# Antibody Fv replacements against a mycobacterial NlpC/P60 protein

The target was an NlpC/P60 domain-containing protein from Mycobacteriaceae.

Target sequence: MKTAFGAAVLLAAALSVAPAHADPSVVPAARTRIGSPYRWGAAGPDAFDCSGLVVWAYAQIGVQLPHSSEALAVGGQPITRDELAPGDIVTFYPNATHAAIYSGDGMVIHASKPGQPVAEVPLDQAGPFHNARHYS

Starting Fv, numbered sequentially along each chain: VH: QVQLVQSGAEVKKPGSSVKVSCKASGGTFSIYRVNWVRQAPGQGLEWMGGIDPLVGYANYAQKFQGRVTITADKSTSTAYMELSSLRSEDTAVYYCARPPDELTFYSNLMGVWGQGTTVTVSS VL: QSVLTQPPSASGTPGQRVTISCSGSSSFPEDRPINWYQQLPGTAPKLLIYDDDERPSGVPDRFSGSKSGTSASLAISGLQSEDEADYYCAAKLDDNSRAVFGGGIKLTVL

Modelled complex:
Amino acid sequence: MKTAFGAAVLLAAALSVAPAHADPSVVPAARTRIGSPYRWGAAGPDAFDCSGLVVWAYAQIGVQLPHSSEALAVGGQPITRDELAPGDIVTFYPNATHAAIYSGDGMVIHASKPGQPVAEVPLDQAGPFHNARHYS
Amino acid sequence: QVQLVQSGAEVKKPGSSVKVSCKASGGTFSIYRVNWVRQAPGQGLEWMGGIDPLVGYANYAQKFQGRVTITADKSTSTAYMELSSLRSEDTAVYYCARPPDELTFYSNLMGVWGQGTTVTVSS
Amino acid sequence: QSVLTQPPSASGTPGQRVTISCSGSSSFPEDRPINWYQQLPGTAPKLLIYDDDERPSGVPDRFSGSKSGTSASLAISGLQSEDEADYYCAAKLDDNSRAVFGGGIKLTVL
């Protein structure tokens, strides 16, 4: 009587559910860029425009996004302001001309305009809210 | 090596519409913005609009707003430009273009070009 | 009027250095990077310079870009007969990837 190897495959598969790339890596990546200069058309690593920071941060977790705040405002899953979680994208102004990364606690990280380095600011100081999008 | 292959030349009457296709081969289609540029005979380059296929968002130069529609079909790796209410001034070569592979973050940079599609509008 | 303005033509002789220009309108922001495209007769345009002064791979180093304020320049050193072409400057107009071309400049090599 011998034969004793069971199937543990199911438990290993459950533990391998894509844990790393949803939320936590986008916000820490964006925070590493606080203080970086604003440069039109730039998407890092050393300078950014508003959508360029979003694109760069998501690229660090292997997610490619379009370098356009209007395009960001259309893609992903629409969420309400109350559903925001760290890593979600917030767009601003009626034509979605600005974009930022929600960092939690009512804060966003953004590259706002020439002469302003990348900063973490209250969401309501980044511009009038347009919409919020969840990208995974 | 990525290529952009456009549909063949077209001859159109004033008031009609034209739809030009731009098929990408090699490489990933959805992550590259596709721009549309035209050039009338003896004239310069004129940006018409573009689309981000990943999210399906298109925008246009103000001159063409209301007459141009740009779309993308990710399943066939093909972008389309449709120009309506054609006039003789729309006679041009129409190009599609997208960023080079190594410069993907430069969405309106046109490093890879289609061969061009001649559209002739004659009365 | 045009956001980017170029003279309609320029000329040079083989072996010399020629500089061709592109001027932004007074309302055009000074921080917008300028790209350059070459169009040989009967062909699609080719990207020559991006981000003011960067060369994509395959572009000879005798092509160089520079920018001062809203004025951009493309310099071609060691001018060759095959450099006879139309040259366009271009820029990104807004965060949503709208673009504009200058009117183009025809370079003749005499």

All structures and binding effects described here were predicted by a model, and none was measured in a laboratory.

## Heavy Val55His, heavy Phe105Tyr and light Asn96Lys

Together, heavy Val55His, heavy Phe105Tyr and light Asn96Lys were predicted to impair binding severely. In the starting design, heavy Val55 (CDR-H2) rested on target Pro66, Ala71 and Gly75. Heavy Phe105 (CDR-H3) lay against target Ala43, Val55 and Ala59, with a backbone hydrogen bond to His67, while light Asn96 (CDR-L3) hydrogen-bonded to target Ser69 and Glu70.

Both heavy replacements added polarity at largely nonpolar contacts, a plausible cost, although the candidate could not be placed reliably on the target. The starting design remained the incumbent.

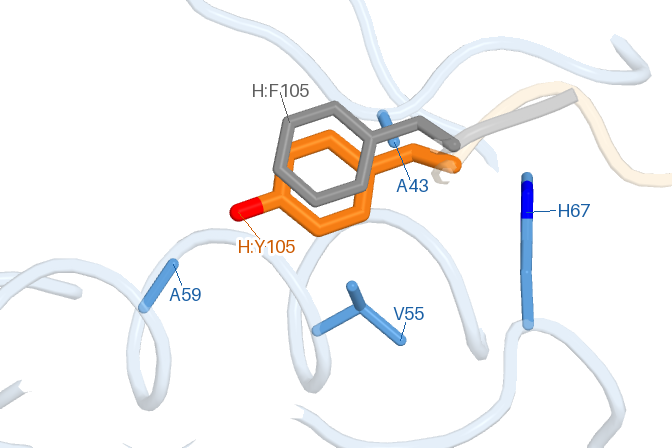
Heavy Phe105Tyr is shown with the old side chain gray, the new one orange, and target Ala43, Val55, Ala59 and His67 blue. Here and below, any dashes link polar atoms that lie close in one sampled model; the description keeps to bonds found in a majority of the models.

## Heavy Asp52Leu, heavy Thr104Asn and light Pro33Tyr

With heavy Asp52Leu, heavy Thr104Asn and light Pro33Tyr, predicted affinity decreased sharply. Heavy Asp52 (CDR-H2) had contacted target Pro66 and Ala71, heavy Thr104 (CDR-H3) had grazed target Gln64, and light Pro33 (CDR-L1) had leaned on target Trp40. Proline stiffens a loop and sits well against aromatic rings, so its loss may have mattered, but no dependable complex emerged to test this.

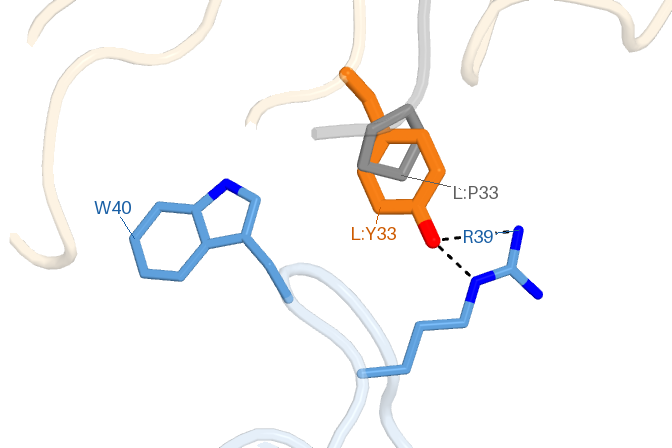
Light Pro33Tyr is shown beside target Arg39 and Trp40.

## Heavy Tyr57Asp and Ser107Thr

Heavy Tyr57Asp with Ser107Thr was predicted to be very harmful. Heavy Tyr57 (CDR-H2) had covered target Glu70, Ala71 and Val74 and hydrogen-bonded to Glu70, whereas heavy Ser107 (CDR-H3) had only brushed target His67. The new geometry was uncertain, but aspartate would remove the aromatic surface and could bring a repelling charge toward that glutamate.

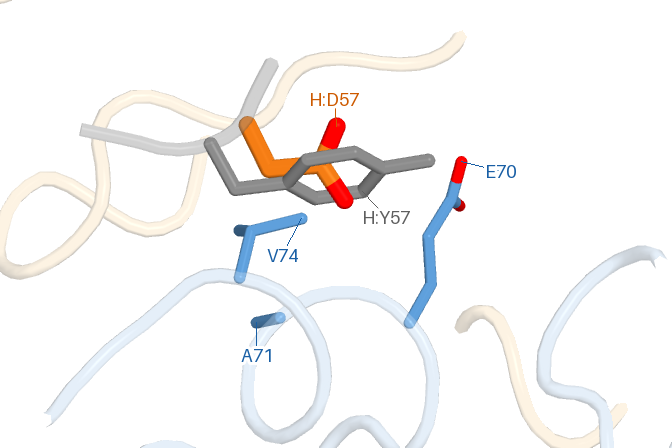
Heavy Tyr57Asp is shown with target Glu70, Ala71 and Val74.

## Light Arg32Gly, Asn96Met and Ser97Thr

Light Arg32Gly, Asn96Met and Ser97Thr were predicted to be harmless but of no clear benefit, so the incumbent stayed. Light Gly32 (CDR-L1) gave up the arginine's contact with target Trp40. Light Met96 exchanged hydrogen bonds to target Ser69 and Glu70 for packing against Trp40, Gly41 and His67. Light Thr97 lost the serine's bond to the target His67 backbone and only skimmed Ser68 and Glu70.

Nearby, light Lys92 lost its salt bridge to target Asp49. Light Asp95 lost a hydrogen bond to target Ser51 and swapped one acidic target neighbor, Asp49, for another, Glu70. Either the methionine's packing compensated, or these polar contacts had contributed little.

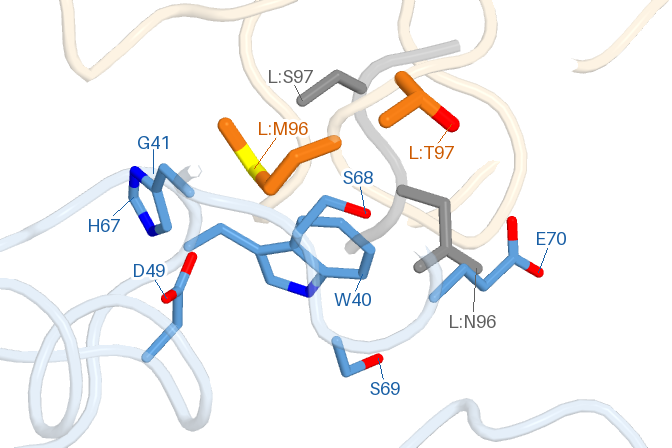
Light Asn96Met and Ser97Thr are shown among target Trp40, Gly41, His67, Ser68, Ser69 and Glu70.

## Heavy Leu54Tyr, heavy Tyr57Phe and light Asp31Glu

For heavy Leu54Tyr, heavy Tyr57Phe and light Asp31Glu, the predicted effect was strongly negative. Heavy Leu54 (CDR-H2) had lightly touched target Gln64, Leu65 and Pro66, and light Asp31 (CDR-L1) had met target Trp40. Phenylalanine kept the ring of heavy Tyr57 without the hydroxyl for bonding to target Glu70, while the other replacements added bulk. Crowding was possible, but without a trustworthy placement the cause remained open.

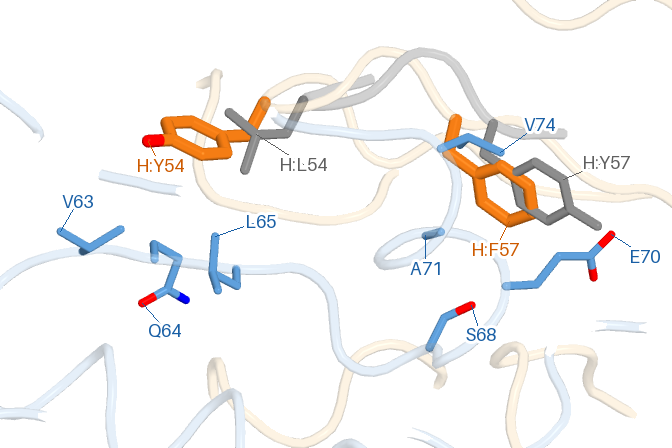
Heavy Tyr57Phe and Leu54Tyr are shown with target Gln64, Leu65, Glu70, Ala71 and Val74.

## Heavy Leu54Phe and Ser107Asn

The candidate carrying heavy Leu54Phe and Ser107Asn was predicted to diminish binding greatly. Both original residues had made only glancing contacts, along target Gln64 to His67, and their larger successors could not be positioned with confidence. One reading was that a faint contact need not mean spare room.

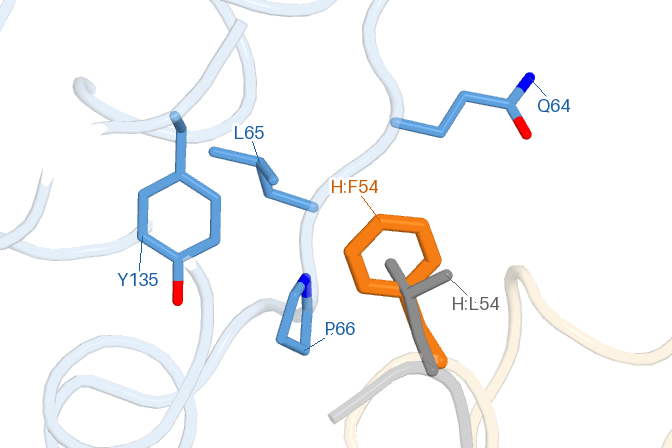
Heavy Leu54Phe is shown near target Gln64, Leu65, Pro66 and Tyr135.

## Heavy Asp52Met and light Leu93Trp

Heavy Asp52Met and light Leu93Trp brought a large decrease in predicted affinity. Light Leu93 (CDR-L3) had lacked a stable target contact, and the new interface was unresolved. As with leucine earlier, a larger hydrophobic residue at heavy position 52 may have fitted poorly against target Pro66 and Ala71, although the tryptophan could also have disturbed its own loop.

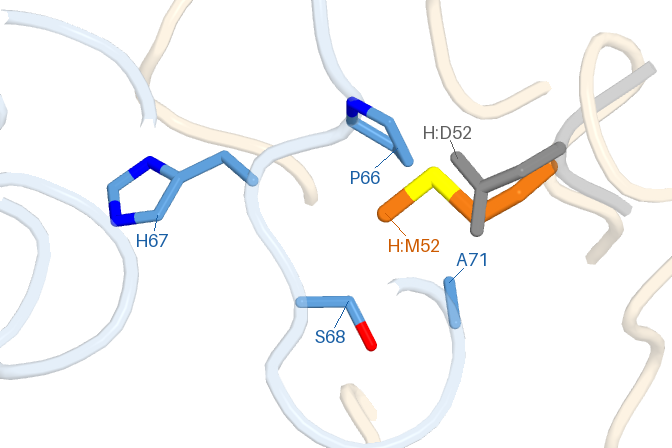
Heavy Asp52Met is shown with target Pro66, His67, Ser68 and Ala71.

## Heavy Val55Leu and light Lys92Arg

Heavy Val55Leu with light Lys92Arg was predicted to impair binding badly, and no reliable arrangement was found. Leucine preserved the hydrophobic character facing target Pro66, Ala71 and Gly75, and arginine preserved the CDR-L3 charge that had paired with target Asp49. Size or shape therefore seemed to matter at one or both sites.

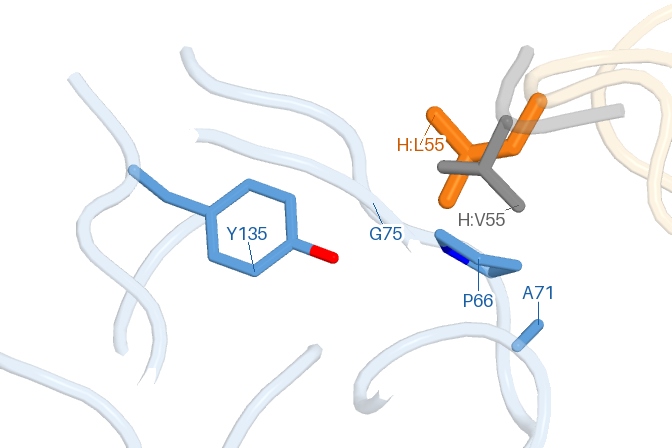
Heavy Val55Leu is shown against target Pro66, Ala71, Gly75 and Tyr135.

## Heavy Val55Trp and light Lys92Tyr

Combining heavy Val55Trp and light Lys92Tyr had a strongly negative predicted effect. Tryptophan was probably too large for the valine's seat on target Pro66, Ala71 and Gly75, and tyrosine could not form a salt bridge with target Asp49. The modelled complex was too uncertain to apportion the loss.

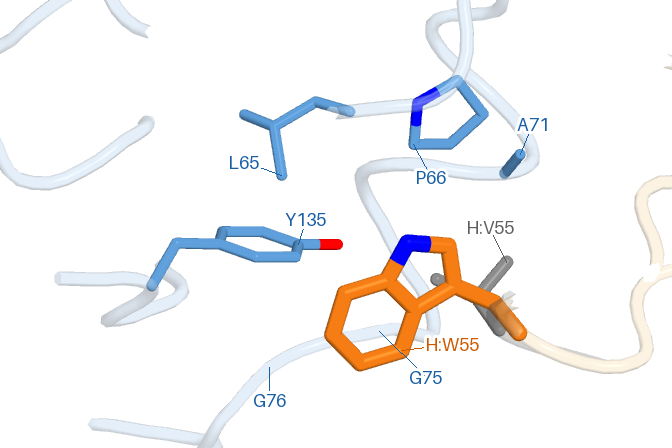
Heavy Val55Trp is shown with target Leu65, Pro66, Ala71, Gly75, Gly76 and Tyr135.

## Heavy Asn59Glu and light Asn96Asp

Heavy Asn59Glu and light Asn96Asp were predicted to diminish binding substantially. Heavy Asn59 (CDR-H2) had just reached target Glu70, whereas the glutamate made no lasting contact. Light Asp96 still hydrogen-bonded to target Ser69, but now set a negative charge beside Glu70, where asparagine had formed hydrogen bonds.

Heavy Tyr57 lost its bond to target Glu70, and light Lys92 its salt bridge. New packing of heavy Leu54 on target Leu65 and heavy Tyr106 on target Gly41 did not rescue the candidate. Repulsion around target Glu70 was a likely explanation.

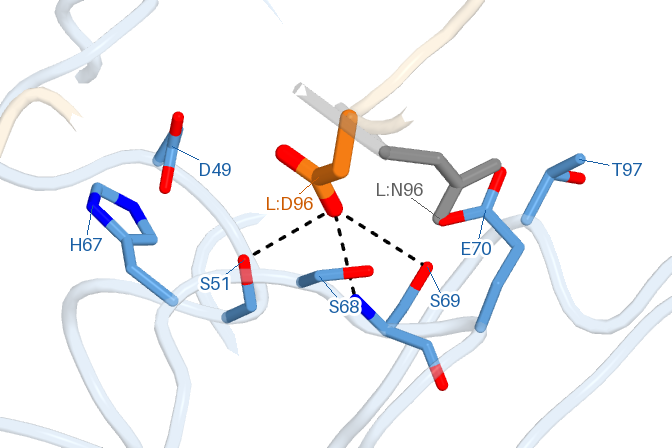
Light Asn96Asp is shown among target Asp49, Ser51, His67, Ser68, Ser69 and Glu70.

## Heavy Ile31Leu and Val55Ile

After heavy Ile31Leu and Val55Ile, predicted affinity decreased steeply. Heavy Ile31 (CDR-H1) had rested against target Gln64. One replacement moved a branch point, and the other added a single carbon facing target Pro66, Ala71 and Gly75. That such small changes left no convincing complex suggested a close steric fit at one or both positions.

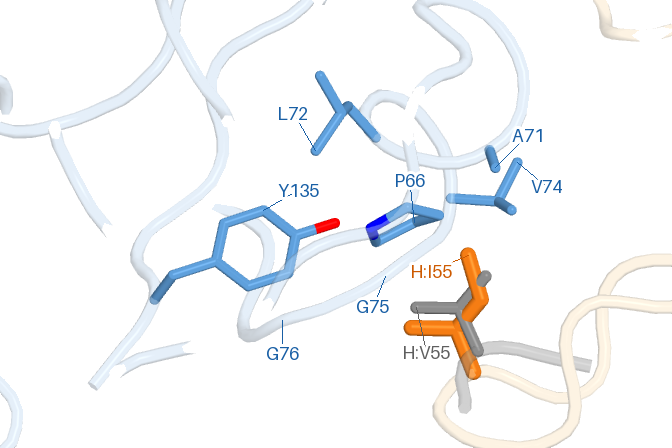
Heavy Val55Ile is shown beside target Pro66, Ala71, Val74 and Gly75.

## Heavy Thr104Arg and Ser107Pro

Heavy Thr104Arg and Ser107Pro were predicted to improve binding, and this candidate displaced the starting design as the incumbent. Marginal CDR-H3 contacts became definite: heavy Arg104 hydrogen-bonded to target Gln64, and heavy Pro107 settled against target His67. Arginine's reach and proline's rigid ring may both have helped, though neither was tested alone. The gain came despite light Asp31 parting from target Trp40 and light Asn96 losing its bond to target Ser69.

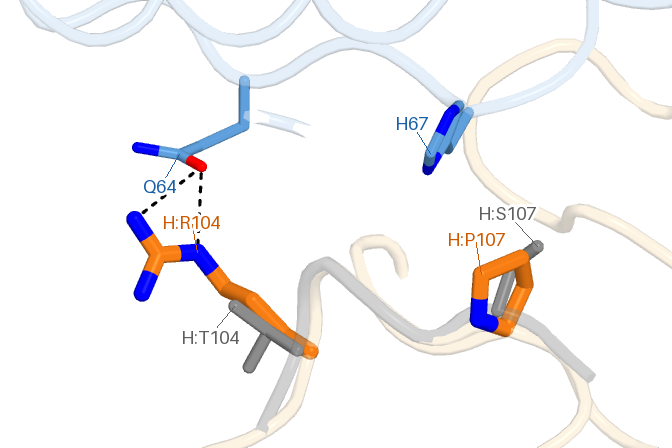
Heavy Thr104Arg and Ser107Pro are shown with target Gln64 and His67.

## Heavy Asp101Glu and light Ala99Asn

Added to that incumbent, heavy Asp101Glu and light Ala99Asn were predicted to be helpful, and both were carried forward. The first lengthened an acidic side chain in CDR-H3, and the second introduced an amide in CDR-L3. Neither position engaged the target consistently before or after, so the contacts did not explain the gain.

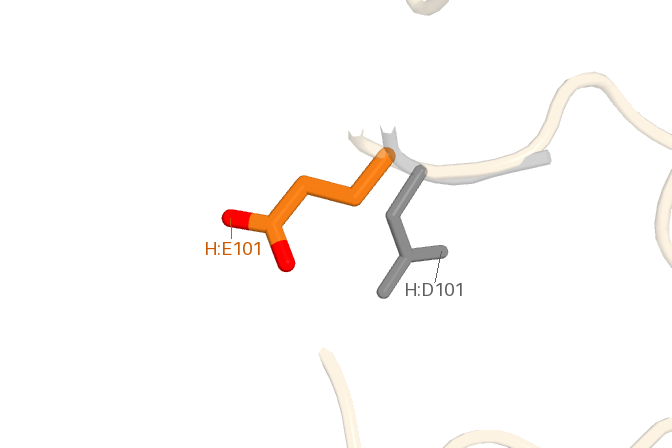
Heavy Asp101Glu is shown with no target residue near enough to draw.

## Heavy Asn108Asp, heavy Leu109Asp and light Leu93Asp

Heavy Asn108Asp, heavy Leu109Asp and light Leu93Asp were predicted to boost binding and were adopted. In CDR-H3, heavy Asp109 formed a salt bridge with target Lys2, where leucine had made no regular contact. Heavy position 108 remained unengaged, and light position 93 lost the faint touch on target Trp40 that it had in the incumbent.

The Fv also shifted on the target. Hydrogen bonds from heavy Tyr57 to target Glu70 and from light Asn96 to target Ser68 disappeared, as did the unfavorable approach of light Asp95 to target Asp49. Better charge pairing plausibly contributed, but no single aspartate could be credited.

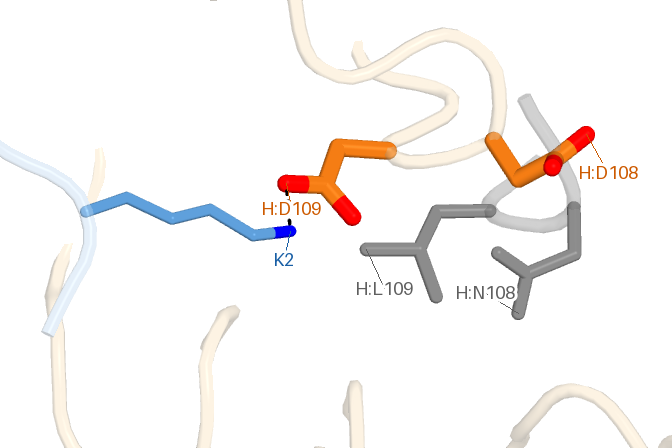
Heavy Leu109Asp and Asn108Asp are shown with target Lys2.

## The resulting design

The last candidate was the best overall, with predicted binding greatly improved over the start. It carried heavy Asp101Glu, Thr104Arg, Ser107Pro, Asn108Asp and Leu109Asp, together with light Leu93Asp and Ala99Asn.

Final Fv: VH: QVQLVQSGAEVKKPGSSVKVSCKASGGTFSIYRVNWVRQAPGQGLEWMGGIDPLVGYANYAQKFQGRVTITADKSTSTAYMELSSLRSEDTAVYYCARPPEELRFYPDDMGVWGQGTTVTVSS VL: QSVLTQPPSASGTPGQRVTISCSGSSSFPEDRPINWYQQLPGTAPKLLIYDDDERPSGVPDRFSGSKSGTSASLAISGLQSEDEADYYCAAKDDDNSRNVFGGGIKLTVL

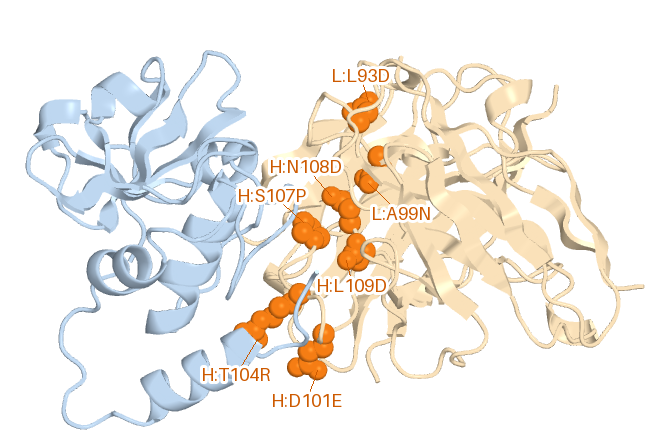
The whole final complex is shown with the target pale blue, the binder pale orange, and side chains that differ from the start as orange spheres.

## What the predictions favored

The confidently modelled final interface rested largely on the heavy chain. The predictions favored keeping compact heavy Asp52 and Val55 against target Pro66 and Ala71, aromatic heavy Tyr57 over target Glu70 and Ala71, and aliphatic heavy Ile31 beside target Gln64. In CDR-H3, they favored the nonpolar ring of Phe105 on target Val55 and Ala59, a long polar Arg104 at target Gln64, and Pro107 at target His67. Acidic heavy Asp109 complemented target Lys2, which heavy Tyr106 and light Tyr50 and Asp51 also contacted. Light Asp31, Arg32, Pro33 and Lys92 gathered around target Trp40.

Several starting polar contacts appeared dispensable, including the heavy Tyr57 hydrogen bond and the light Lys92 salt bridge. The predictions disfavored candidates that enlarged heavy positions 52, 54 or 55, even modestly, or added acidic residues near target Glu70. Because every candidate combined replacements, these position-specific preferences remained inferences.